Designing a nanobody against a Pseudomonas acyl carrier protein

The target was acyl carrier protein from Pseudomonas: MDKADISSRIKEIIANKVGVPEGDVSEKSRFIDDLGADSLDLVELMMAVEDEFETVITDDEAESIKTVGQAIDLIFTKAR

The starting nanobody, numbered sequentially along its chain, was: QVQLVESGGSLVQPGGSLRLSCAASGRTDITLLMGWFRQAPGKEREFVAAITWRWGITNYADSAKGRFTLSRDNTKNTVYLQMNSLKPDDTAVYYCAALTESGSGSDEEGYAYWGQGTQVTVSS

Here is the predicted structure of the unmutated complex.
């Protein structure tokens, strides 16, 4: 699974869960400050990502994620 | 099934502090969010605060921001609501609730499991 595929799938999940057009989601977008995600949005989003990529996001990993790009990078690392 | 038991409700003077606890048991593996709601006499039940079971992300009602702190101890399956600078308007029965399906974390209709409630009274 290449990074472009991961990016596309994560952006679709984010757009759906946060309720924004997918075109408004960029790798530089900050979940809270730019996309307006609240705490339940973040939990649902991260759980949807775990389900989509059949992986587990730890508390430490979650702390390091503030932007969409950071989420993509994390999943790409775990998919290798 | 998730079972919730609140404790810590008490009579306290204005300006005082109180810590509420909510102990969860049963199918806690299906819990997404733990919330606190309160209901004052003659009023509708209202959202106070919520914390995600995983990752510990908090959300507060405007009336709670800056005064209340919600935390969790996953080793004890317990969440805590630390209430500081209490005012008479904070007098209510406080309910712990668990959300197990997608929905609004600030909307009581999304919460499937509820505790019995614990009374908080702020009075001179």

Every structure here was modeled, and every binding outcome is a prediction drawn from those models rather than a measurement.

The first candidate, N59F/G105L, greatly increased predicted affinity. The binder's N59 in CDR2 and G105 in CDR3 had only grazed target S39 and L40, respectively. Now F59 rested against target L40 and V43, while L105 lay across L40, V43, E44 and M47. The binder shifted, and its I57 traded target S39 and L42 for V43. Covering this largely nonpolar helical surface probably drove the gain, though neither substitution was tested alone. This became the working design.

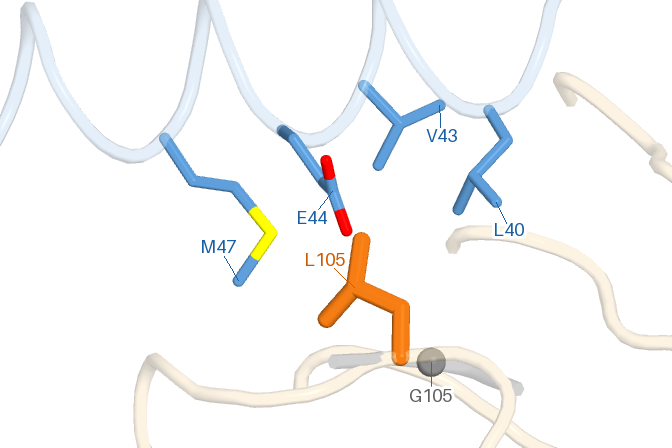
G105L beside target L40, V43, E44 and M47, with the old binder laid onto the new pose, the old residue in gray, the new one in orange and target residues in blue. In every panel, a dashed line is a polar contact in that particular model; the text goes by what most predictions agree on, which may be fewer bonds.

With F59Y/L105R, predicted binding was much weaker. Both original side chains had leaned on target L40 and V43, and the candidate could not be placed reliably. Bringing a hydroxyl and a positive charge to that greasy patch was a plausible cause.

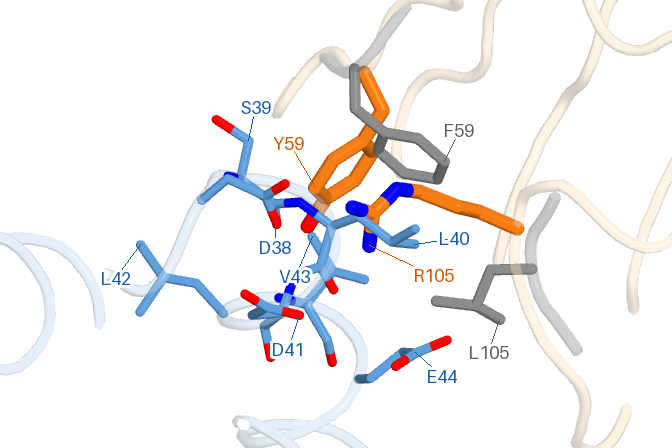
F59Y/L105R laid onto the earlier design's pose, near target residues D38 through E44.

L105H was predicted to destabilize the complex severely. Histidine gave up leucine's spread over target L40, V43, E44 and M47 and hydrogen-bonded to S39 instead. The binder moved, gaining some contacts but losing others, including the hydrogen bond from its R54 to the backbone of target I57. The new polar contacts were apparently a poor exchange for leucine's packing.

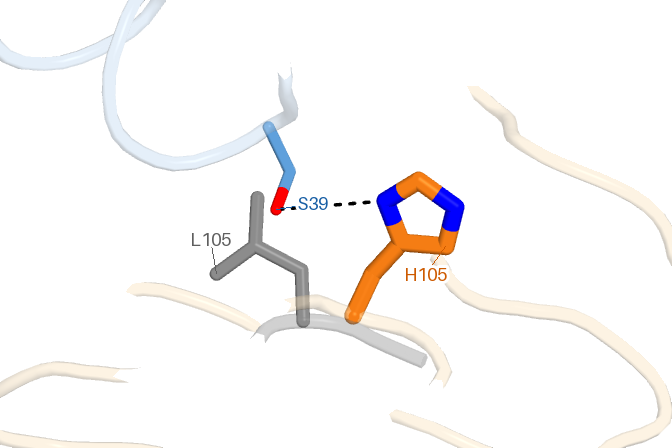
L105H beside target S39, with the old binder laid onto the new pose.

Next came S102W in CDR3, and predicted affinity decreased sharply. Serine had made a hydrogen bond to target D51, whereas tryptophan yielded no dependable model of the complex. A bulky, rigid ring may have been ill suited to a spot beside an acidic side chain.

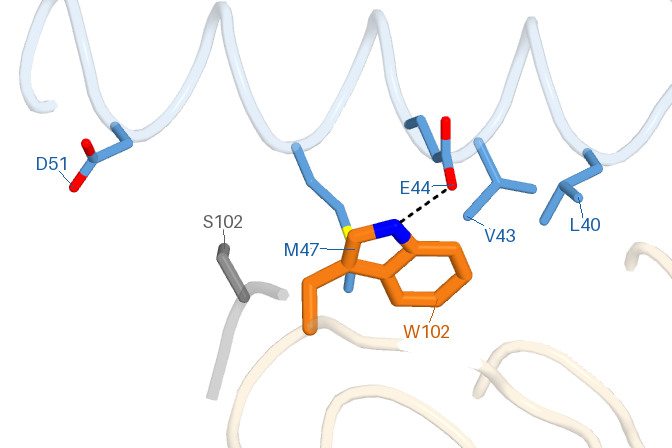
S102W with target L40, V43, E44, M47 and D51.

T52S in CDR2 made predicted binding stronger. Serine sat against target V43 just as threonine had, and the binder's I57 regained contact with target S39. Removing threonine's methyl group may have let the loop settle more comfortably. S52 joined F59 and L105 in the working design.

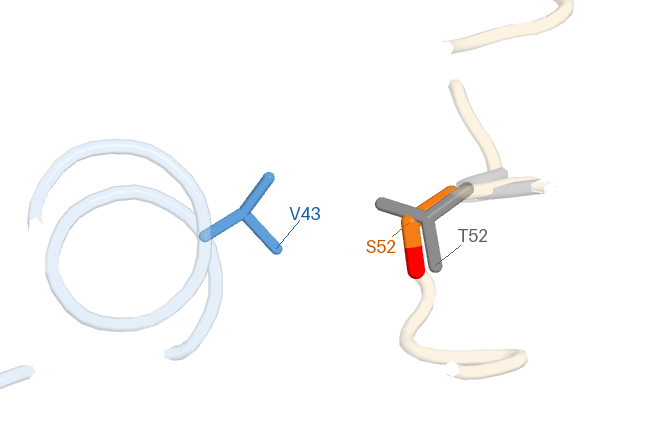
T52S beside target V43.

The pair W55Y/F59N caused a large decrease in predicted affinity. In CDR2, W55 had touched target V43, M46, M47, E50, D59 and A62 and hydrogen-bonded to the backbone of target I57, while the binder's F59 had covered S39, L40 and V43. No trustworthy pose emerged. Both substitutions reduced nonpolar surface, so either or both could have been responsible.

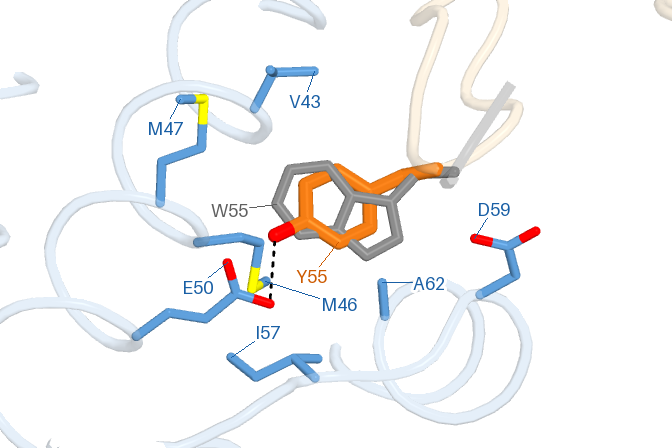
W55Y among target V43, M46, M47, E50, I57, D59 and A62.

Predicted binding was weaker with L33I in CDR1. Leucine and isoleucine both met target M47, and the candidate even added a contact from binder S102 to M47 and a backbone hydrogen bond from binder L105 to target E44. The contacts did not explain the decline, and L33 stayed.

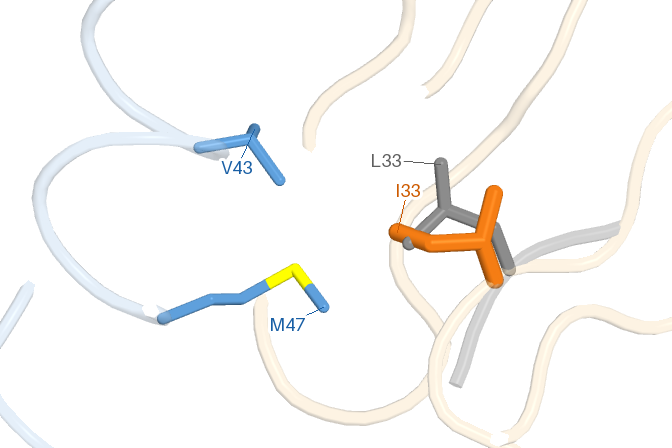
L33I near target V43 and M47.

L33P/S102T was predicted to destabilize the complex substantially. Proline still touched target M47, but threonine lost serine's hydrogen bond to target D51 and merely brushed it and nearby residues. The binder's L32 and L105 both came off M47, although L105 gained a backbone hydrogen bond to target E44. The missing bond to D51, a CDR1 constrained by proline, or both may have mattered.

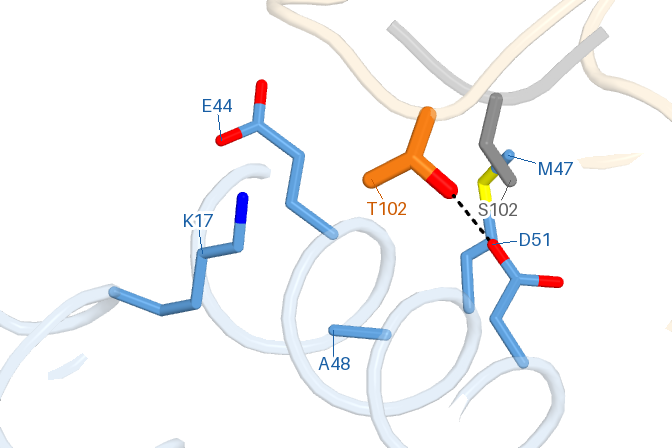
S102T with target K17, E44, M47, A48 and D51.

Predicted affinity increased with S106T/D107T in CDR3. S106 had only skimmed target L40, whereas T106 packed against it, plausibly through its extra methyl group. Position 107 had no lasting contact with the target before or after, but removing a negative charge might have helped against this acidic protein. The two contributions could not be separated, and both substitutions entered the working design.

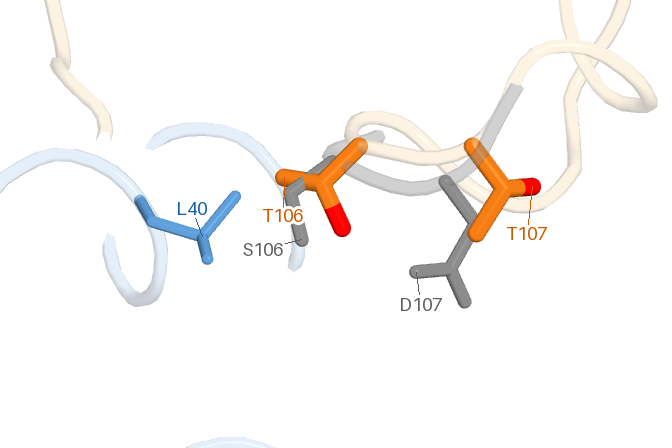
S106T/D107T with target L40.

L105R, this time on its own, made predicted binding far weaker. Leucine had spanned target L40, V43, E44 and M47, and with arginine no convincing arrangement was found. Although E44 offered an opposite charge, the surrounding surface was probably too hydrophobic for arginine.

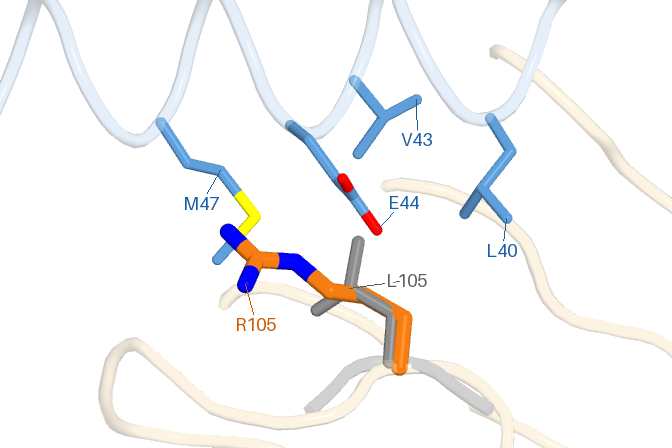
L105R with target L40, V43, E44 and M47.

For F59L/S102L, predicted affinity fell steeply. The binder's L59 kept target S39 and L40 but no longer reached V43, and L102 swapped the hydrogen bond to target D51 for contact with M47. Binder S52 also lost target V43, and T106 lost L40. Hydrophobic character alone did not seem sufficient at this pair of positions.

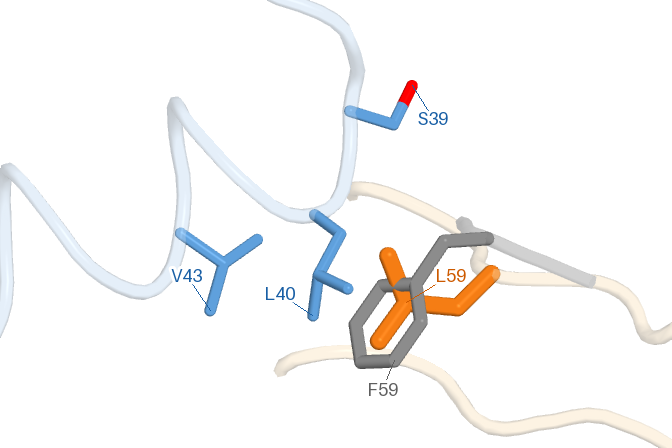
F59L beside target S39, L40 and V43.

W55K was predicted to destabilize the complex greatly. Tryptophan had nestled among target V43, M46, M47, E50 and A62 while hydrogen-bonding to the backbone of target I57, and the lysine candidate could not be positioned with confidence. This substitution isolated position 55, suggesting that a flexible, charged chain could not stand in for the broad ring, even near acidic E50.

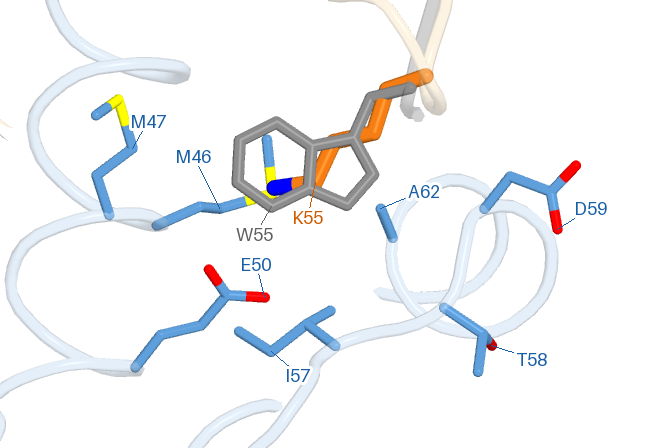
W55K laid onto the earlier design's pose, with target M46, M47, E50, I57, T58, D59 and A62.

With F59W/L105F, predicted binding was much weaker. F59 and L105 had shared target L40 and V43, and enlarging both left no reliable pose. The patch may have lacked room for two bigger side chains, although the candidate did not show whether either would fit alone.

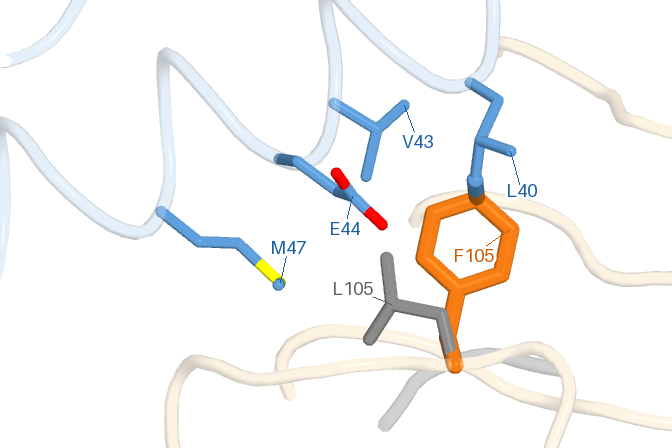
L105F with target L40, V43, E44 and M47.

S52G decreased predicted affinity by a wide margin. Glycine hardly reached target V43, where serine had packed, and the binder slid into a different pose. Its R54 left target V56 and T58 and its I57 moved from V43 to L42, while CDR1 picked up contacts with V43 and L40. Serine seemed to be the best size of the three residues tried, with glycine perhaps too small or flexible to support the loop.

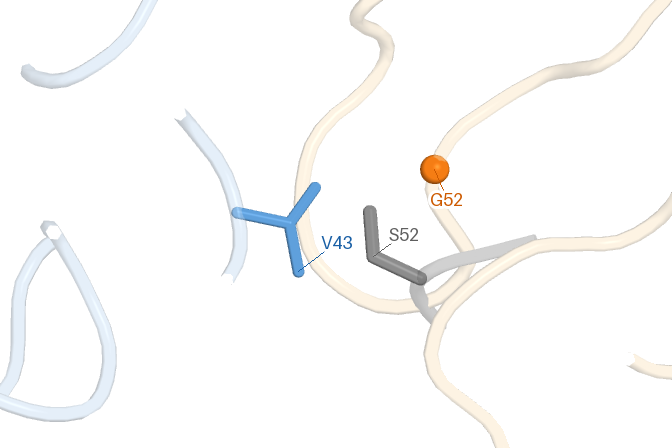
S52G beside target V43.

T58I/L99F left predicted affinity about the same. In CDR2, the binder's I58 made a backbone hydrogen bond to target S39, and in CDR3, F99 settled on target M47, both replacing faint contacts. Meanwhile binder R54 lost target V56, and S102 lost its hydrogen bond to D51. Gains and losses may have canceled, and the pair was not kept.

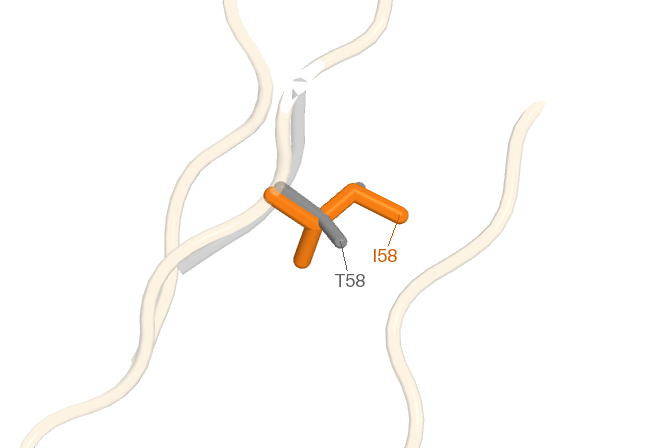
T58I, with no target residue close enough to be drawn.

Predicted binding was essentially unchanged by I57L in the binder's CDR2. Leucine kept isoleucine's contact with target V43 but dropped S39, and binder R54 came away from target V56. Those two contacts appeared to matter little here. The working design retained I57.

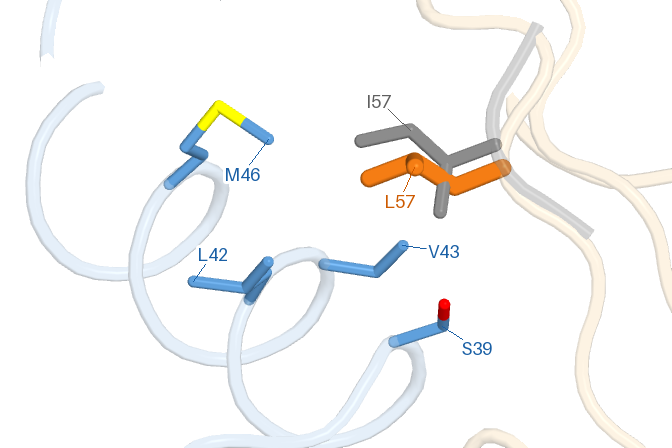
I57L near target S39, L42, V43 and M46.

S102R was predicted neither to stabilize nor to destabilize the complex appreciably. In place of serine's hydrogen bond to target D51, arginine formed salt bridges with E50 and D51, lay along M47 and hydrogen-bonded to its backbone, while binder R54 lost target V56. The cost of dehydrating and immobilizing a long, charged side chain may have offset the added contacts. S102 was kept.

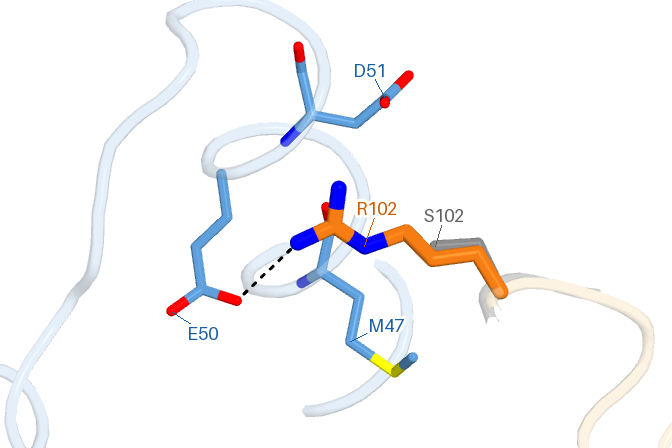
S102R with target M47, E50 and D51.

The best design overall carried T52S/N59F/G105L/S106T/D107T, with a confidently modeled interface and much stronger predicted binding than the starting nanobody. Its sequence was: QVQLVESGGSLVQPGGSLRLSCAASGRTDITLLMGWFRQAPGKEREFVAAISWRWGITFYADSAKGRFTLSRDNTKNTVYLQMNSLKPDDTAVYYCAALTESGSLTTEEGYAYWGQGTQVTVSS

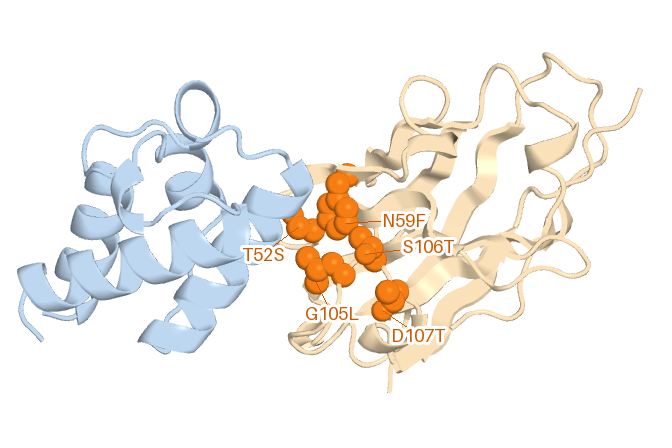
The whole final complex, with the target in pale blue, the binder in pale orange and the side chains that differ from the start as orange spheres.

Against this target, the predictions favor a binder that covers the helical patch of L40, V43 and M47 with well-fitted nonpolar side chains. Three binder positions carry that interface: a tryptophan at 55, which also hydrogen-bonds to the backbone of target I57, a phenylalanine at 59 and a leucine at 105. In support, the models prefer leucine at 33 against target M47 and a small serine at 52 against V43, and accept either isoleucine or leucine at 57. Threonines at 106 and 107 are favored as a pair, with the first resting on target L40.

Beside that patch, the target's acidic residues appear to suit polar partners. Binder R54 forms a salt bridge with target E50, and serine or arginine at 102 engages D51 about equally well. The predictions argue against histidine or arginine at 105, lysine at 55, tryptophan at 102, glycine at 52, and enlarging 59 and 105 together. They favor matching the size and chemistry of each site over simply adding contacts.